Biochemist: The target is a lasso peptide biosynthesis PqqD family chaperone from Paenibacillus.

Target sequence: MIAALTLDSCVRQGEEHLASDIEGEKVLLHTGTYAYYNLGDIGGDIWSRLEGAATVRQVVDALMIDYAVERPECERRVLDFLEQLREQGLIRVEA

Starting minibinder: SEKVEELKKAVKRFRKDPSEEIAEEINSLVQILEEMIKGVSPEEAMEILKDVAIGKKLLRKYGFPVKGNEINFSGLFSQ

In silico complex, binder last:
């Protein structure tokens, strides 16, 4: 059983991907599964912030600067997005 | 590949004449190309997917349906 992410979870990009920016949207290929993803512009922004390790809280703090969204909604959406990326094998949790 | 060049030509034509007929051609090529990526290197697959993504974004811009297998997060903060 894998514990759910929290705001204090530290995450970063996994290594099994290729990425490209296409007209402001981030496109990913998982090199192991050949699943591919369009993260859009906001998901791409989040993804780029995970090139180094970051806590979920740090990601939320950064997005609150750039987007007009209420913090509880931002937290919920970021956690859900990161959970999906973890499920897909695109990010990993660091100790 | 031959299908990537067909997609590029269809995209060029669609930019000049964004019709349903050409939109359907783009979607057909997208579906073929998405199956072809499974047989090539990851680097080649990404190059193909760049052209696929351009086609899909163009179809969305003009309000046409987009077919294919991408997992899409573009509406992350849409309300």

Structural biologist: Every structure and binding outcome discussed here is a computational prediction, not a measurement.

Biochemist: How does the binder variant I37V/M46F/L76Y stack up against the starting design?

Structural biologist: Behind it in predicted binding, so the start remains our working design. In helix 3, F46 keeps methionine's contacts and adds target S20, V27 and Y36, while loop residue Y76 trades target I42 for D80 and R77. Binder L49 and A53 lose contacts, so the rigid ring at 46 may displace its neighbours.

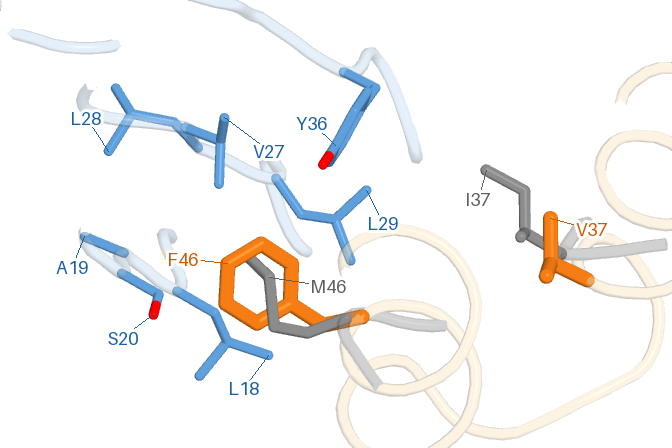
M46F and I37V with target L18, V27, L29 and Y36; old side chains are gray, new ones orange and target residues blue. The close-ups each come from a single predicted structure, whose polar contacts are dashed; the text goes by what most predictions agree on, which may be fewer bonds.

Biochemist: Does N69K/E70Q/I71Y improve recognition of the target?

Structural biologist: No, predicted recognition is about the same. In this loop, Q70 leaves target Y36, and Y71 loses its backbone hydrogen bond there but keeps the one to target N38. New packing of K69 against Y36 may compensate.

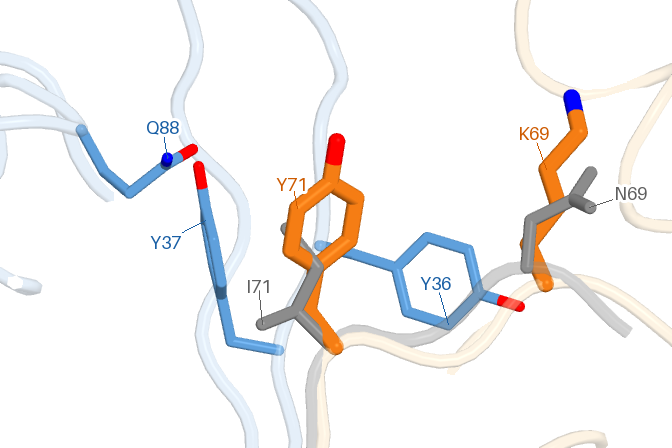
I71Y and N69K with target Y36, Y37 and Q88.

Biochemist: Does F73L hold the target more tightly?

Structural biologist: Seemingly not; its modelled grip stays similar. Leucine loses target Q84 but retains the backbone bond to N38 and contact with L39 and F81, suggesting this site needs no aromatic ring.

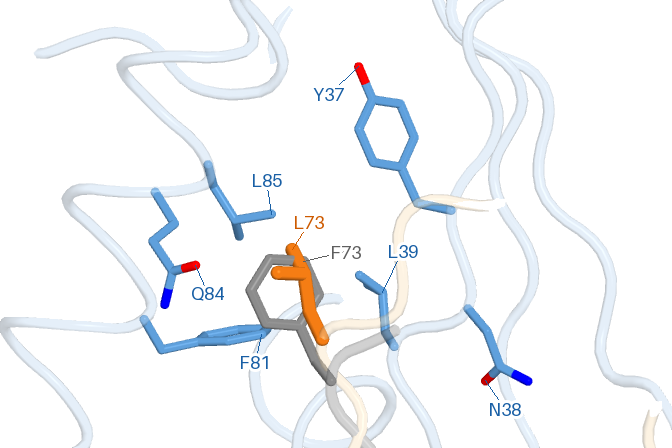
F73L with target N38, L39, F81 and Q84.

Biochemist: Where does A53S/F73L/L76Y stand against the working design?

Structural biologist: Ahead in predicted binding, and it becomes the working design. S53 and L73 preserve their predecessors' contacts. Y76 moves from target I42 to D80 while staying against F81, and binder F77 exchanges target L63 and C74 for G43 and I46. The two rings may fit these helices better, though no single mutation can take the credit.

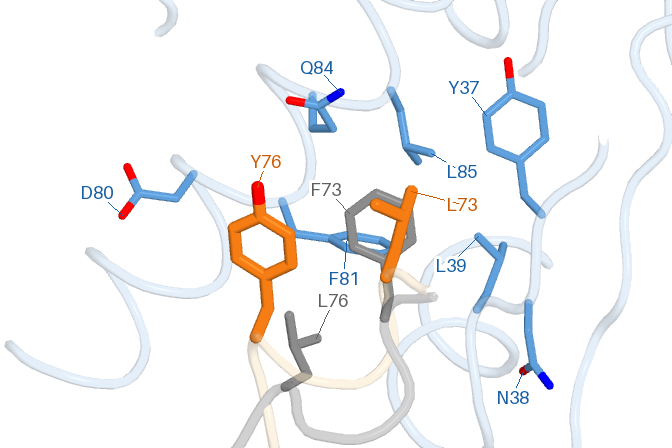
F73L and L76Y with target L39, D80, F81 and Q84.

Biochemist: Is recognition better with A45G/N69Q/I71G?

Structural biologist: No, it is predicted to worsen. G45 gives up target Y34, and G71 loses both packing against target Y37 and the backbone bond to Y36. Although Q69 gains contact with Y36, the glycines probably loosen helix 3 and the loop.

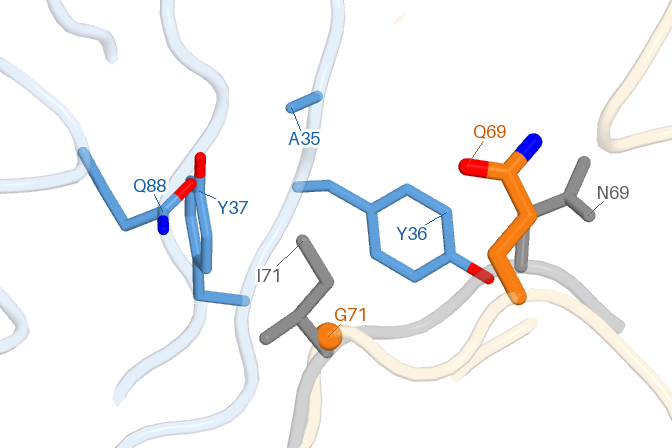
I71G and N69Q with target A35, Y36 and Y37.

Biochemist: Does I71Q tighten the hold?

Structural biologist: Apparently not; the computed hold is similar. Glutamine keeps the backbone bonds to target Y36 and N38 and still lies against Y37. Pairing with this strand seems to matter more than a hydrophobic side chain.

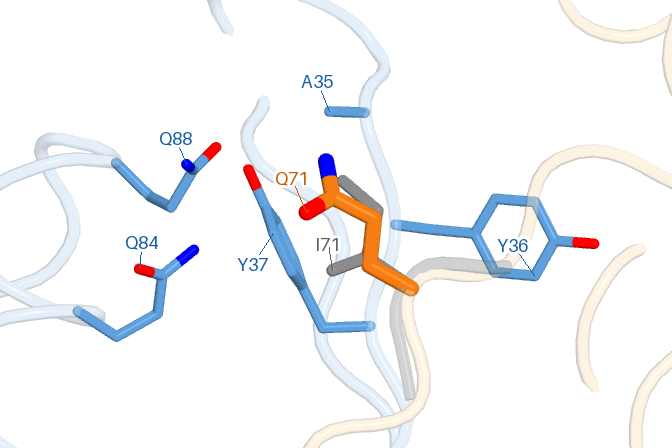
I71Q with target Y36, Y37 and Q88.

Biochemist: How does V40D/L73Y/S74D compare on binding?

Structural biologist: It falls behind in the predictions. D40 retains the backbone bond to target Y34, and Y73 adds a hydrogen bond to target Q84. However, the previously peripheral position 74 now puts a negative charge near target E25, and repulsion may outweigh that gain.

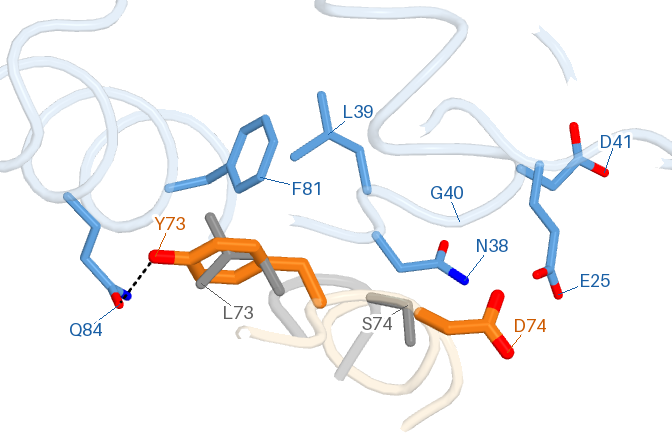
L73Y and S74D with target E25, G40, F81 and Q84.

Biochemist: Does E70K/I71L/N72L confer better recognition?

Structural biologist: No, predicted recognition worsens sharply. K70 largely withdraws, and binder positions 71 and 73 lose their backbone bonds to the target strand, whose N38 pairs with L72 instead. The loop appears to slip out of register.

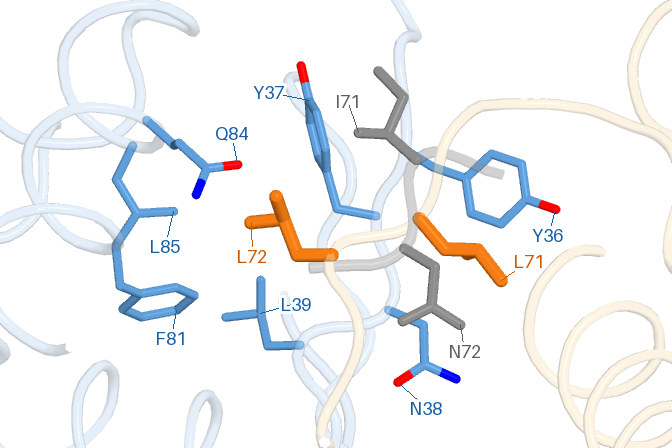
I71L and N72L with target Y36, Y37 and N38.

Biochemist: Does R60S/I71V/L73V grip more firmly?

Structural biologist: Seemingly not; its modelled grip loosens. S60 cannot keep arginine's salt bridge to target E25, and neither valine retains the backbone bond to target N38. Binder Y76 also leaves target D80 and F81, suggesting the disturbance spreads along the loop.

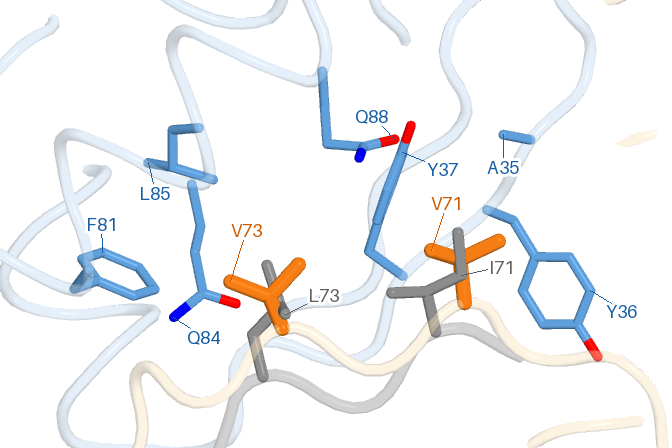
L73V and I71V with target Y36, Y37, F81 and L85.

Biochemist: How does S41F/P42H/F77Q stack up?

Structural biologist: Far behind in predicted binding. Position 41 stays marginal, and H42 adds hydrogen bonds to target T31 and Y34. But Q77 all but abandons the pocket that phenylalanine fills among target I42, I46, V78 and F81. A polar amide probably suits that greasy site poorly.

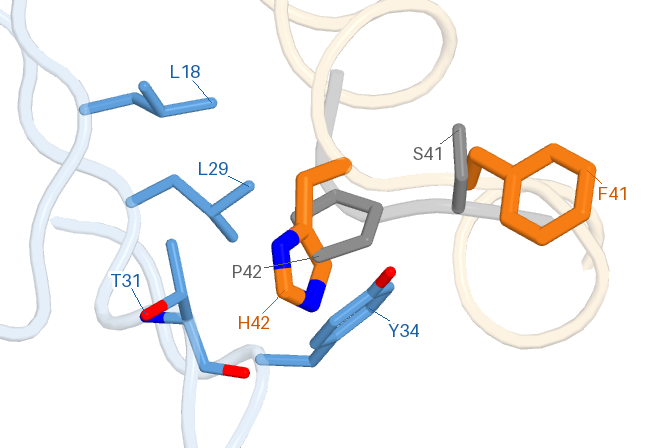
P42H and S41F with target L18, T31 and Y34.

Biochemist: Does A45L/R60Q/S78L recognize the target better?

Structural biologist: No, it is predicted to do much worse. L45 adds target L29 to its Y34 contact, and position 78 still only grazes the target. Q60 loses the salt bridge to target E25, but binder K57 takes it over. These contacts don't explain so large a drop.

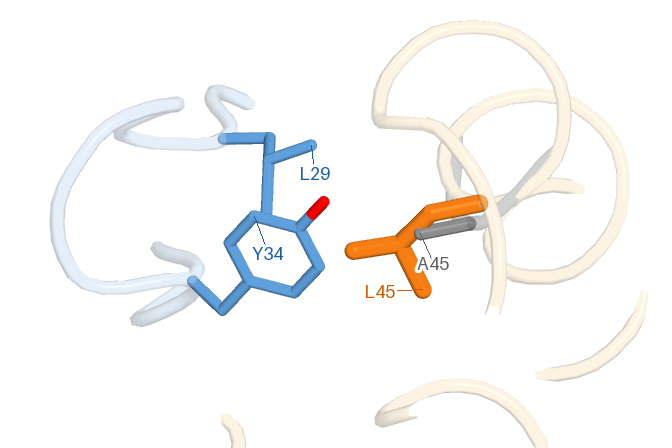
A45L with target L29 and Y34.

Biochemist: Is the hold tighter with R60F/N72S/S78D?

Structural biologist: It is expected to loosen. F60 forfeits the bridge to target E25, while positions 72 and 78 remain at the fringe. Binder Y76 also comes away from target D80 and F81, which may contribute.

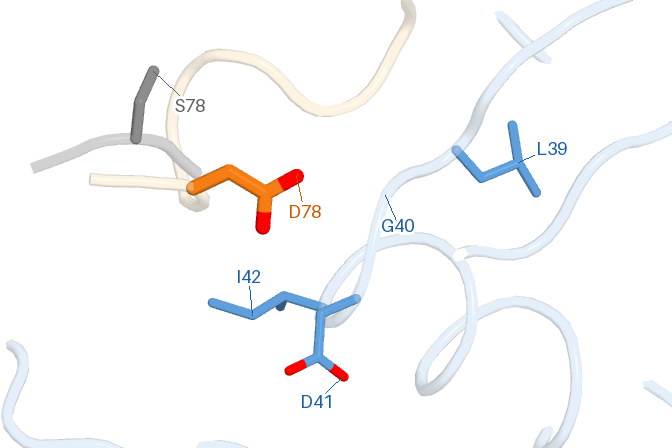
S78D with target L39, G40, D41 and I42.

Biochemist: Where does L49F/E70D/L73A land against the working design?

Structural biologist: Far behind in computed binding. F49 reaches beyond target Y36 to V27 and Y37, but D70 disengages, and A73 loses the backbone bond to target N38 and packing with L39, F81 and Q84. Alanine is probably too small to anchor the loop.

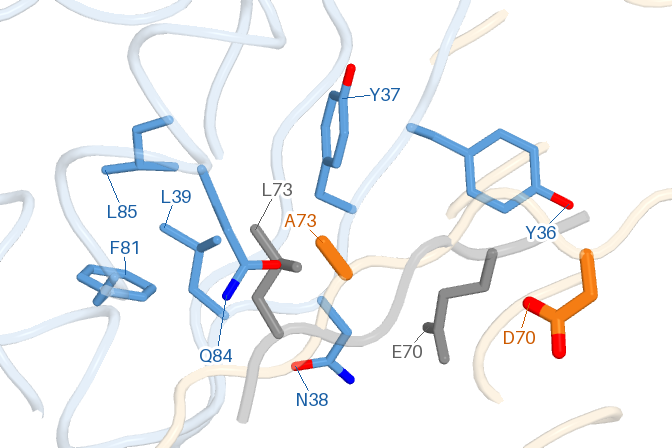
L73A and E70D with target Y36, N38, L39 and F81.

Biochemist: Does L49G improve recognition?

Structural biologist: No, predicted recognition is far poorer. Leucine rests against target Y36, which glycine scarcely reaches, and binder V40 loses its hydrogen bond to target Y34. Glycine likely leaves a cavity and destabilizes helix 3.

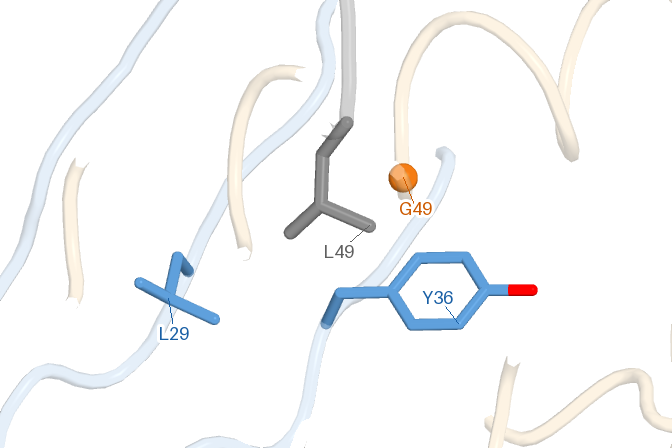
L49G with target L29 and Y36.

Biochemist: Does F77E hold on more tightly?

Structural biologist: Seemingly not; the modelled grip weakens greatly. Of phenylalanine's whole pocket, glutamate only brushes target I42, and binder E70 and I71 lose their links to target Y36. Burying a charge is costly, and this lone mutation suggests F77 steadies the entire loop.

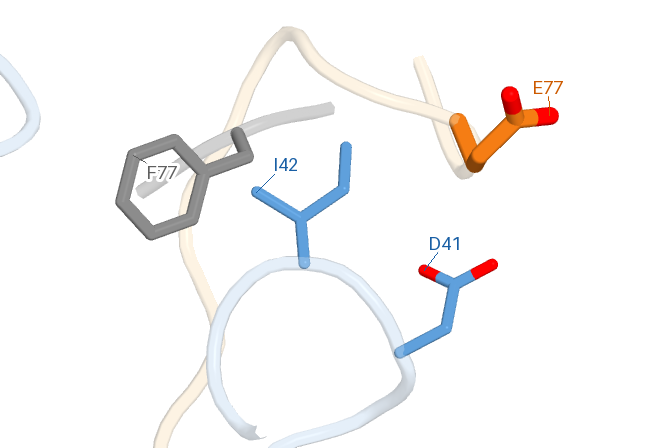
F77E with target D41 and I42, the old binder superimposed on the new pose.

Biochemist: How does K38L/I54A/K57M compare?

Structural biologist: It comes out ahead in predicted binding and becomes the working design. In helix 2, L38 settles against target Y34, which lysine hardly meets. In helix 3, position 54 stays marginal, while M57 trades a hydrogen bond to target E23 for contact with I22. The added nonpolar packing may explain the gain, which comes despite binder R60 losing its salt bridge.

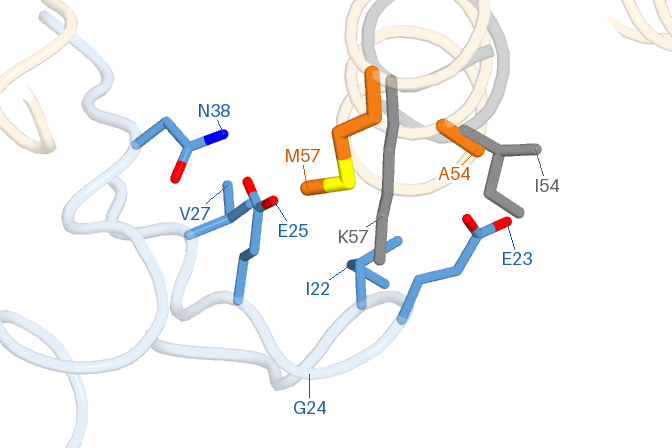
K57M and I54A with target I22, E23 and E25.

Biochemist: Does K56I confer better recognition?

Structural biologist: Yes, predicted recognition improves, and the working design takes it on. Isoleucine loses lysine's hydrogen bond to target Y36 and only skims that ring. The benefit may be indirect, through a resettled helix 3: binder V52 now meets Y36, and M46 gains target S20 and V27 while losing L28.

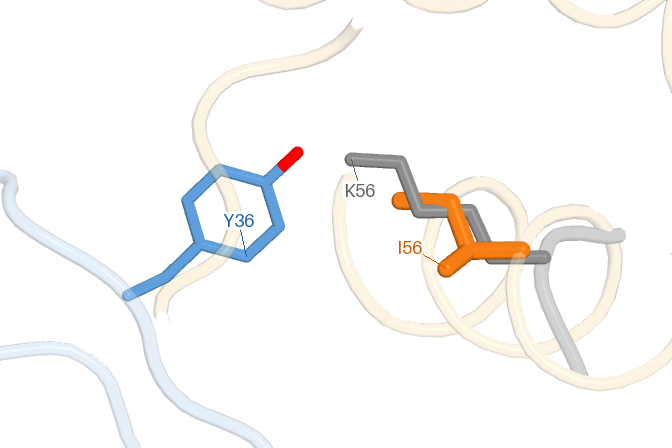
K56I with target Y36.

Biochemist: Does I56A/I71F/F77L strengthen the grip?

Structural biologist: Apparently not; the computed grip slackens. A56 has no lasting contact, and F71 preserves the strand pairing. L77 stays in the pocket but loses target G43, Y67 and V78, so leucine probably underfills it.

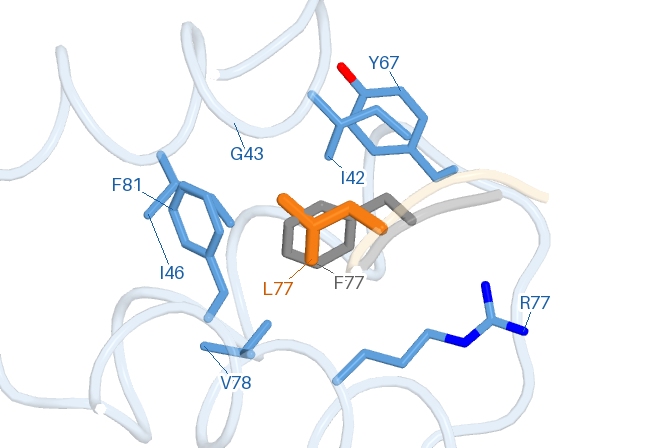
F77L with target I42, I46, Y67, V78 and F81.

Biochemist: How does I71P stack up?

Structural biologist: Behind the working design in predicted binding. Proline still touches target Y37, but the backbone bonds to Y36 and N38 disappear. With a constrained backbone and no amide hydrogen, it presumably cannot pair with the strand.

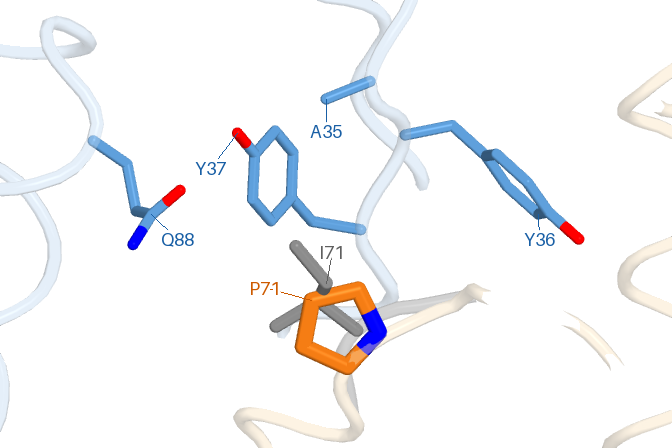
I71P with target A35, Y36 and Y37.

Biochemist: Which design is best overall?

Structural biologist: The one carrying K38L/A53S/I54A/K56I/K57M/F73L/L76Y. It is predicted to bind far better than the start, with a confidently modelled interface.

Final sequence: SEKVEELKKAVKRFRKDPSEEIAEEINSLVQILEEMILGVSPEEAMEILKDVSAGIMLLRKYGFPVKGNEINLSGYFSQ

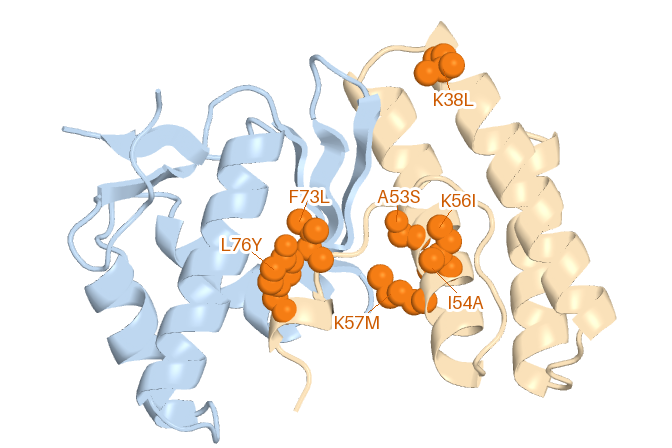
The final complex, with the target pale blue, the binder pale orange and side chains that differ from the start as orange spheres.

Biochemist: What does this target want from a binder?

Structural biologist: The predictions favor a loop whose backbone at 71 and 73 pairs with the target strand at Y36 and N38. Position 71 accepts isoleucine or glutamine, while 73 suits leucine or phenylalanine against target L39 and F81. Phenylalanine is the best residue tried at 77, in the pocket among target I42, I46, V78 and F81, with binder Y76 alongside.

On the binder's helices, they favor nonpolar packing: L49 against target Y36, M46 against target L18, V27 and L29, and, as part of one combined change, L38 against target Y34 and M57 against target I22. Isoleucine beats lysine at 56.

They argue against glycine at 49, proline at 71 and glutamate at 77. Less certainly, since other mutations accompany them, they also disfavor alanine at 73, aspartate at 74, and glutamine or leucine at 77. Extra hydrogen bonds elsewhere do not appear to make up for an empty pocket.